Ranking nanobody variants against a sigma-70 region 4 domain

An arginine stands among leucine and isoleucine side chains on one helix of this site, placing a positive charge beside a hydrophobic surface. The target is an RNA polymerase sigma-70 region 4 domain-containing protein from Tsukamurella, and the binder is a nanobody. All structures and binding outcomes here are computed predictions, and experiments might show something different.

Target sequence: MGRRTRTTDAWLRATLPPELYRVLQLRVTQGRTVDETAALLRTTPQAVRLQQHRALERIRCGLARSDAEAG

Starting nanobody: QVQLVETGGGLVQPGGSLRLSCTASGFTSKYDVLNWVRQAPGKGLEWLSGITLRGGRTSYADSVKGRFTISRDNAKNTLYLQMNSLQPDDTAVYFCARSPDLPGYQLRNLIDYWGQGTQVTVSS

Folding the sequences together gives this model.
């Protein structure tokens, strides 16, 4: 039986709701602009910026939790 | 509550140098990246350089590579940007900012915390 190694992507999928994860994939992994991301998601640039802020806050909380548990 | 305060801006002639400082106070995580970004008049935000708090790894935008050097004094919790060979196109408000240090992901273009900024003007 093989053993699966945790990756940063797996951590992000566990940390973020699917809609926030998708915003990060478009903005970071694919390098899309806010406007391009909004078009792809059929939403507004303002909504994309709000969703990316929410994603960053969840990442910050997740990193802080991991840091506190390690300490 | 994180506070970032930039200092060291000013007026300099083309070809000149400036050293910017950023003092960070409040909660800091070893998983943060500290960044320098700038905004020229009438333009959007441009990321310039970053340094990881864990490992001290630096990175630079192509536009400033070789001219700017980021560094950090851990004892003083202070971030620096040494700017050499300054040109009029470097005129901008300079901000220090933080982003999460997530391996395999470059989150520096998604910065949502930054300081008040310091003006750098490069003019004859």
């Amino acid at each position: 039986m093989g053993r699966r190694t945790r990756t940063t992507d797996a951590w992000l999928r566990a940390t973020l709701p699917p809609e926030l994860y998708r915003v990060l994939q478009l903005r970071v992994t694919q390098g899309r602009t806010v406007d391009e991301t909004a078009a792809l998601l059929r939403t507004t640039p303002q909504a994309v910026r709000l969703q990316q802020h929410r994603a960053l806050e969840r990442i910050r909380c997740g990193l802080a939790r991991s840091d506190a548990e390690a300490g | 509550q994180v506070q970032l305060v930039e200092t060291g801006g000013g007026l300099v002639q083309p070809g000149g140098s400036l050293r910017l400082s950023c003092t960070a106070s409040g909660f800091t995580s070893k998983y943060d990246v500290l960044n320098w970004v700038r905004q020229a008049p009438g333009k959007g935000l441009e990321w310039l350089s970053g340094i990881t708090l864990r490992g001290g790894r630096t990175s630079y935008a192509d536009s400033v590579k070789g001219r700017f050097t980021i560094s950090r004094d851990n004892a003083k919790n202070t971030l620096y940007l040494q700017m050499n060979s300054l040109q009029p196109d470097d005129t901008a408000v300079y901000f220090c900012a933080r982003s999460p240090d997530l391996p395999g992901y470059q989150l520096r273009n998604l910065i949502d915390y930054w300081g008040q900024g310091t003006q750098v003007t490069v003019s004859s």

Numbering runs sequentially along each chain and follows no antibody scheme. Each trial makes replacements in the reference, the best binder so far, which at first is the starting nanobody.

Trial 1 makes two CDR3 replacements, Q106N and L110V. Q106 grazes target V28, while L110 lies against target V28, Q52 and L56. The modelled interaction gets stronger, and both are carried forward. The shorter side chains keep the same partners, but binder N109 gains a backbone hydrogen bond to target R27, and binder Y113 now meets target H53. Less bulk may let the loop settle closer, though neither replacement can be credited alone.

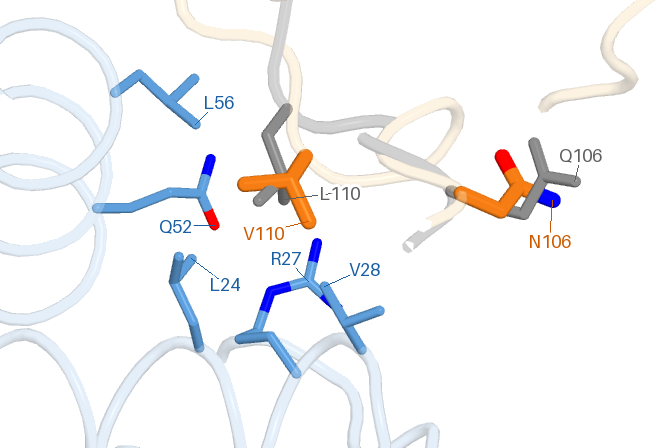
L110V and Q106N near target R27, V28, Q52 and L56, with old side chains gray, new ones orange and target residues blue. In every panel, a dashed line is a polar contact in that particular model; some don't hold up in repeat predictions, and the text doesn't count them.

Trial 2 is P100F, at a CDR3 proline resting on target L56, I59 and R60. The variant scores below the reference and is set aside. The phenylalanine reaches target L63 but leaves L56, and binder Y31, D32 and R54 lose contacts with target A64, R60 and D67, respectively. The large ring probably nudges the neighbouring loops away.

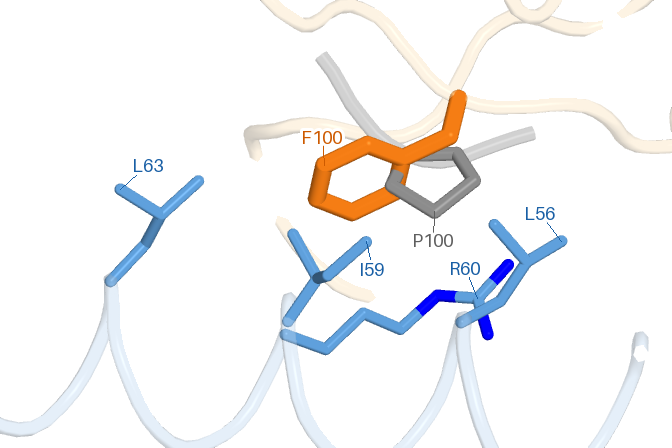
P100F beside target L56, I59, R60 and L63.

In trial 3, Y105T replaces a CDR3 tyrosine that covers target L12 and V28 and hydrogen-bonds to T29. This is a poorer predicted binder, so the tyrosine stays. No reliable pose emerges, but threonine is presumably too short to span that surface.

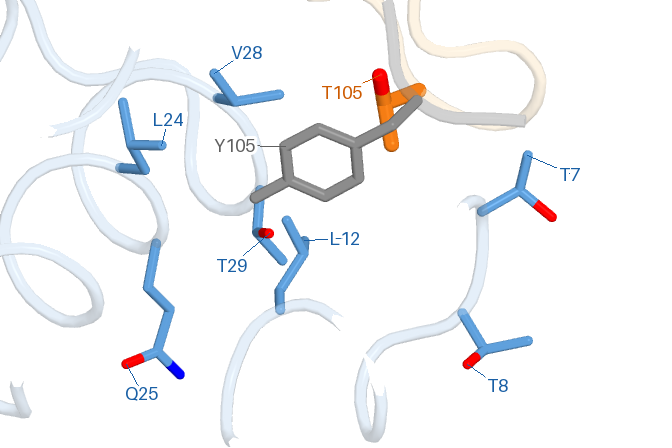
Y105T with target L12, V28 and T29.

Trial 4 combines F27L and L102R. F27, in CDR1, has no lasting contact with the target, whereas L102, in CDR3, nestles among target T8, W11, L12 and I59. The pair is predicted to be severely damaging and is dropped. The variant cannot be placed with confidence. Charge in a hydrophobic patch is the natural suspect, although this trial does not separate the replacements.

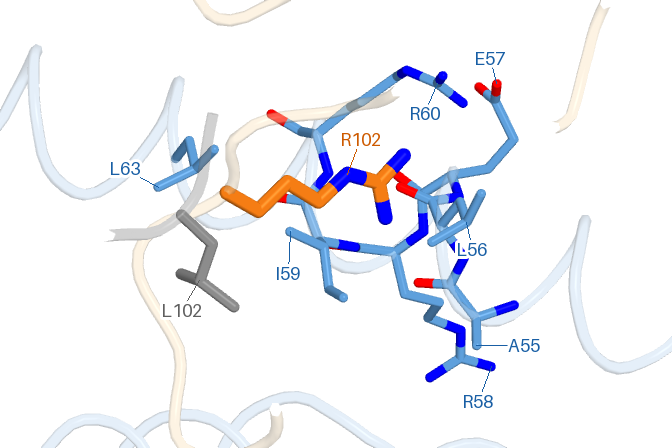
L102R overlaid on the reference pose, with target L56, I59, R60 and L63.

Trial 5 brings together L107N, V110L and D112P in CDR3. L107 brushes target V28, L56 and I59, and V110 sits on target V28, Q52 and L56. D112 lies against target H53 and L56, hydrogen-bonds to H53 and forms a salt bridge with R60, close to the like-charged E57. The modelled interaction gets weaker, and the reference stands. The pose is uncertain; loss of the aspartate's polar contacts, a backbone constrained by proline, or either other replacement could contribute.

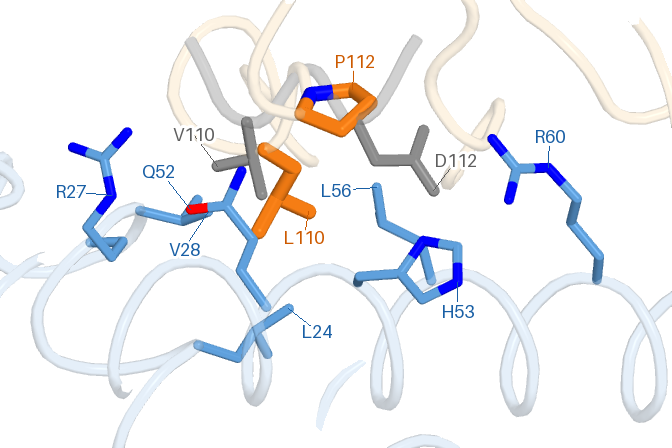
V110L and D112P near target V28, Q52, H53, L56 and R60.

Trial 6 pairs P100F with D112K, changing the proline on target L56, I59 and R60 and the aspartate that links target H53 and R60. The combination is predicted to be tolerated, scoring about level with the reference, which is retained. The pose shifts: F100 covers target L56, I59, R60 and L63, while K112 only skims H53. Binder K30, R98 and L102 gain contacts as Y31 and D32 lose some. Since P100F alone scores lower, the lysine appears to compensate, perhaps by permitting a different seating.

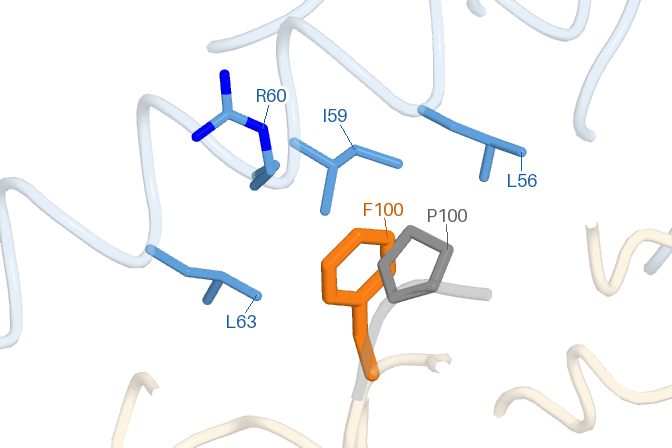
P100F among target L56, I59, R60 and L63.

Trial 7 makes L102R by itself, at the leucine surrounded by target T8, W11, L12 and I59. It scores far below the reference and is discarded. There is no dependable pose, but the arginine alone suffices for a large predicted loss, probably because burying its charge costs hydration that these residues cannot repay.

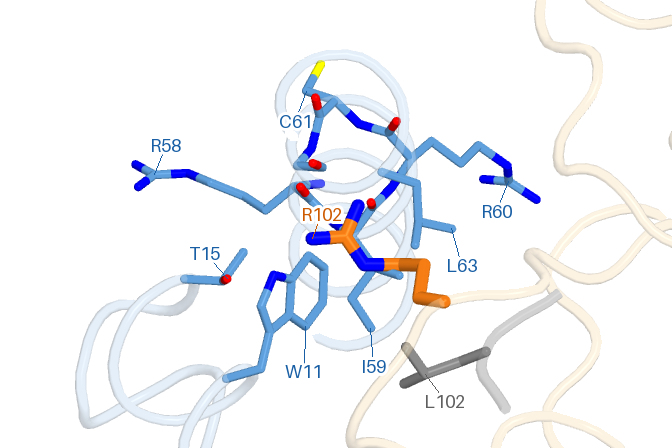
L102R superimposed on the reference pose, with target W11, I59 and L63.

Trial 8, V110H, changes the valine lying against target V28, Q52 and L56. The result is a poorer predicted binder, and valine is kept. Its contacts cannot be assigned reliably, though a wider, more polar ring plausibly fits badly between the target's valine and leucine.

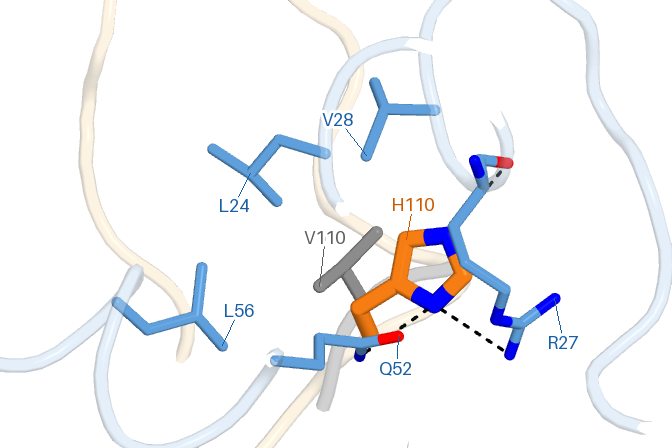
V110H beside target V28, Q52 and L56.

Trial 9 introduces Y31D, S99Y and Y105D. Y31, in CDR1, rests on target L63, A64 and D67 and hydrogen-bonds to D67. S99, in CDR3, grazes target R60, and Y105 contacts target L12, V28 and T29. The modelled interaction gets much weaker, so none is adopted. With no trustworthy pose, the cause is open: one aspartate could repel target D67, the other could face hydrophobic residues, and the new tyrosine could crowd the loop.

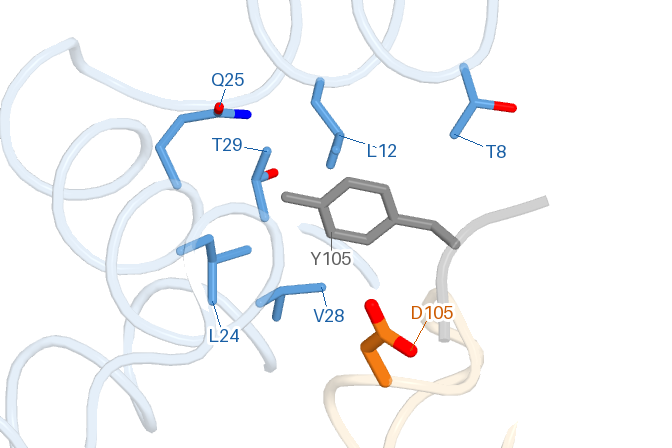
Y105D laid onto the reference pose, with target L12, V28 and T29.

Trial 10 consists of F27R, S99E and Y105F. F27 has no steady partner, S99 lightly touches target R60, and Y105 lies over target L12 and V28 with a hydrogen bond to T29. Together they are predicted to be very damaging, and the reference is unchanged. The binding geometry is unresolved. Two new charges accompany the loss of the tyrosine hydroxyl, so this does not show that the hydroxyl is needed.

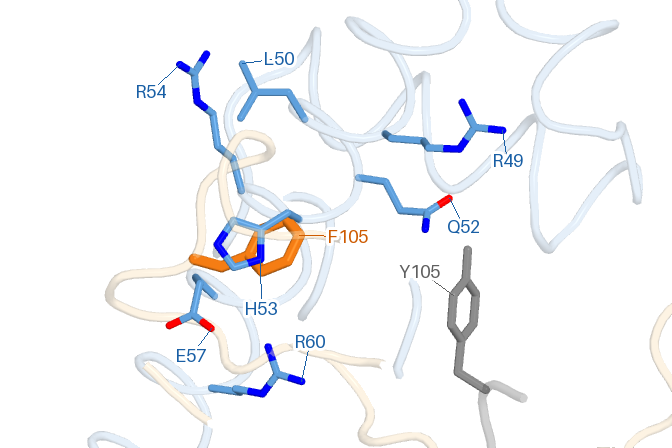
Y105F in the variant overlaid on the reference pose, with target Q52, H53, E57 and R60.

Trial 11 is Y31H, at the tyrosine that meets target L63, A64 and D67. It scores above the reference and takes its place. Histidine keeps L63 and the hydrogen bond to D67 but gives up A64. Binder P103 picks up target R4, while the salt bridges from binder D32 to target R60 and binder R54 to target D67 disappear. These contacts do not readily explain the gain.

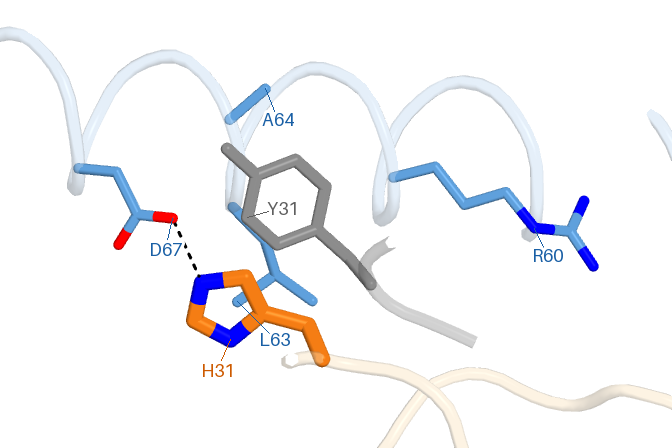
Y31H near target R60, L63, A64 and D67.

In trial 12, P100V replaces the proline, which in this reference touches target L56 and I59. The replacement is predicted to be advantageous and is carried forward. Valine sits against target L56 and R60, the salt bridges of binder D32 and R54 return, and binder S29 reaches target R60, although binder H31, P103 and V110 lose some packing. A compact hydrophobic residue may relieve proline's backbone constraint without the bulk of phenylalanine.

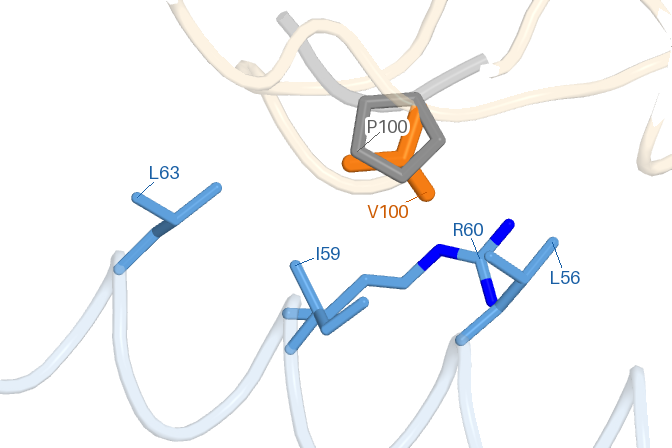
P100V with target L56, I59, R60 and L63.

Trial 13 makes L102K, where the leucine still contacts target T8, W11, L12 and I59. The variant is a far poorer predicted binder and is not kept. No convincing pose is found. Lysine behaves like arginine here, supporting the inference that this patch disfavors a long, positively charged side chain.

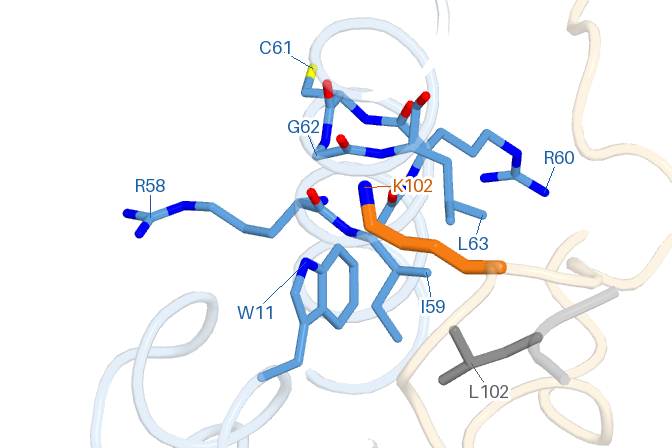
L102K placed on the reference pose, with target W11, I59 and L63.

Trial 14 combines H31Y with I111Y and Y113N in CDR3. H31 touches target L63 and hydrogen-bonds to D67, I111 makes a backbone hydrogen bond to target Q52, and Y113 leans on target H53. The modelled interaction gets stronger, and this becomes the reference. Y31 regains packing against target A64 and D67, Y111 keeps the backbone bond, N113 has no stable partner, and binder L107 settles against target L24. Histidine scored above tyrosine at position 31 earlier, so either the CDR3 replacements supply the gain or that preference depends on the surrounding residues.

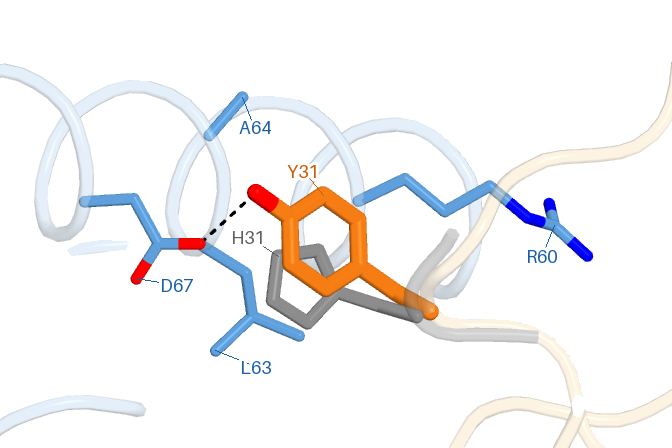
H31Y beside target R60, L63, A64 and D67.

Trial 15 applies Y31H, R98Y and L107H. Y31 contacts target L63, A64 and D67, R98 in CDR3 sits near the like charge of target R60, and L107 rests on target L24. The set scores far below the reference and is dropped, with no reliable pose to inspect. Any relief of charge repulsion is apparently outweighed. The earlier gain with Y31H casts suspicion on the other two replacements, but neither is isolated.

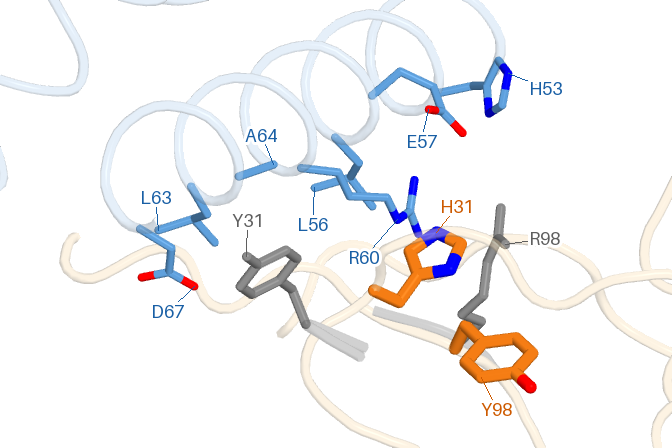
Y31H and R98Y overlaid on the reference pose, with target R60, L63, A64 and D67.

Trial 16, L107V, shortens the leucine lying on target L24. This is predicted to be strongly damaging, so leucine remains. Valine loses L24 and only brushes target V28, while binder V100 trades target L56 and R60 for I59. Hydrophobic character alone seems insufficient here, and leucine's reach may help seat the rest of the loop.

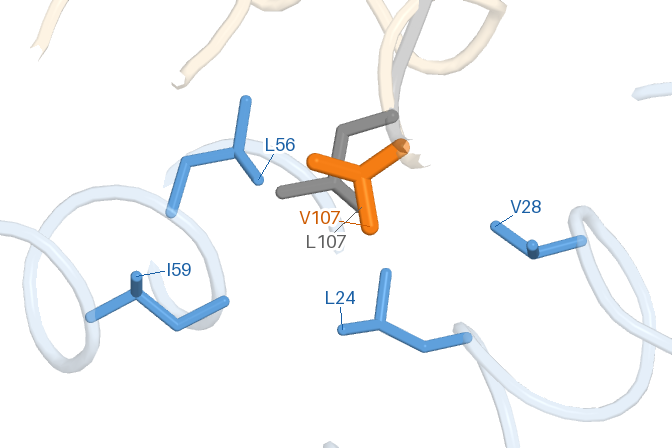
L107V among target L24, V28, L56 and I59.

Trial 17 is D112W, at the aspartate that touches target L56, hydrogen-bonds to H53 and pairs with R60. The modelled interaction becomes much weaker, and the reference holds. Tryptophan retains only packing against H53, and binder S29 loses target R60. The bulky ring probably gives up the polar contacts without a compensating shift like that seen when lysine accompanied P100F.

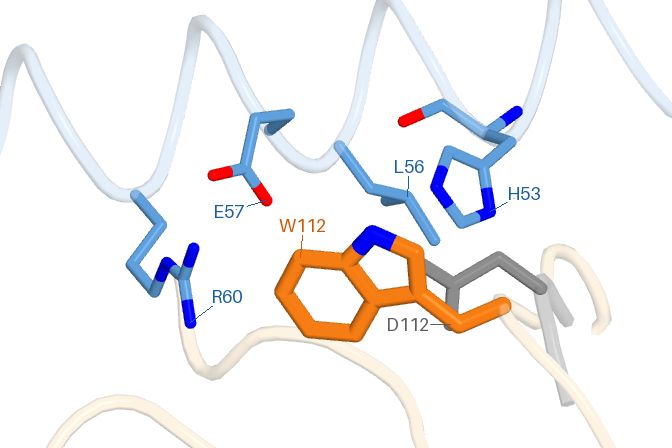
D112W near target H53, L56, E57 and R60.

Trial 18 makes D32S in CDR1 and D112N in CDR3. Both aspartates form salt bridges with target R60, and D112 also contacts target H53 and L56. The variant is a much poorer predicted binder and is set aside. S32 hardly reaches R60, while N112 hydrogen-bonds to target H53, E57 and R60. Binder S29, L107 and Y111 also lose contacts. Neutral hydrogen bonds apparently cannot stand in for the charge pairs, though each replacement's share is unknown.

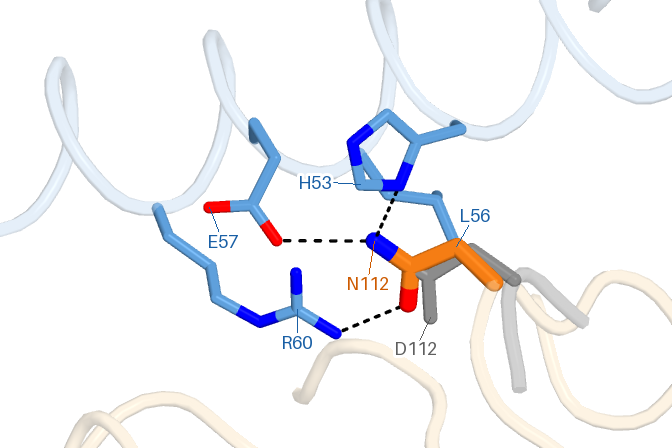
D112N with target H53, L56, E57 and R60.

The best design overall is the variant from trial 14, which scores far above the start and has a confidently predicted interface. It carries P100V, Q106N, L110V, I111Y and Y113N, with position 31 back at tyrosine.

Final nanobody: QVQLVETGGGLVQPGGSLRLSCTASGFTSKYDVLNWVRQAPGKGLEWLSGITLRGGRTSYADSVKGRFTISRDNAKNTLYLQMNSLQPDDTAVYFCARSVDLPGYNLRNVYDNWGQGTQVTVSS

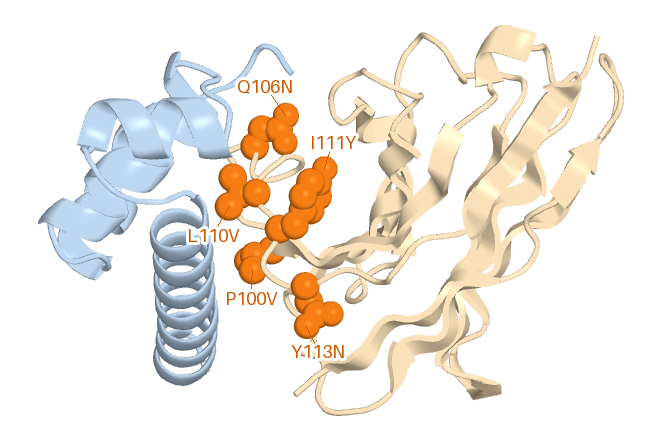
The whole final complex, with the target pale blue, the binder pale orange and side chains that differ from the start as orange spheres.

Against this target, the predictions favor a CDR3 with closely fitted hydrophobic side chains. Binder position 102 suits leucine against target T8, W11, L12 and I59, position 105 suits tyrosine over target L12 and V28, and position 107 suits a leucine long enough to reach target L24. Compact valines are favored at binder positions 100 and 110, beside target L56, though the gain at 110 is shared with Q106N.

Around this core, the predictions favor binder D32 and D112 pairing with target R60, and tyrosine or histidine at binder position 31 hydrogen-bonding to target D67, which also pairs with R54 of CDR2. In the binder they disfavor positive charge at 102, threonine at 105, valine at 107, histidine at 110, tryptophan at 112, phenylalanine introduced alone at 100, and neutralizing both aspartates that meet the target's arginine.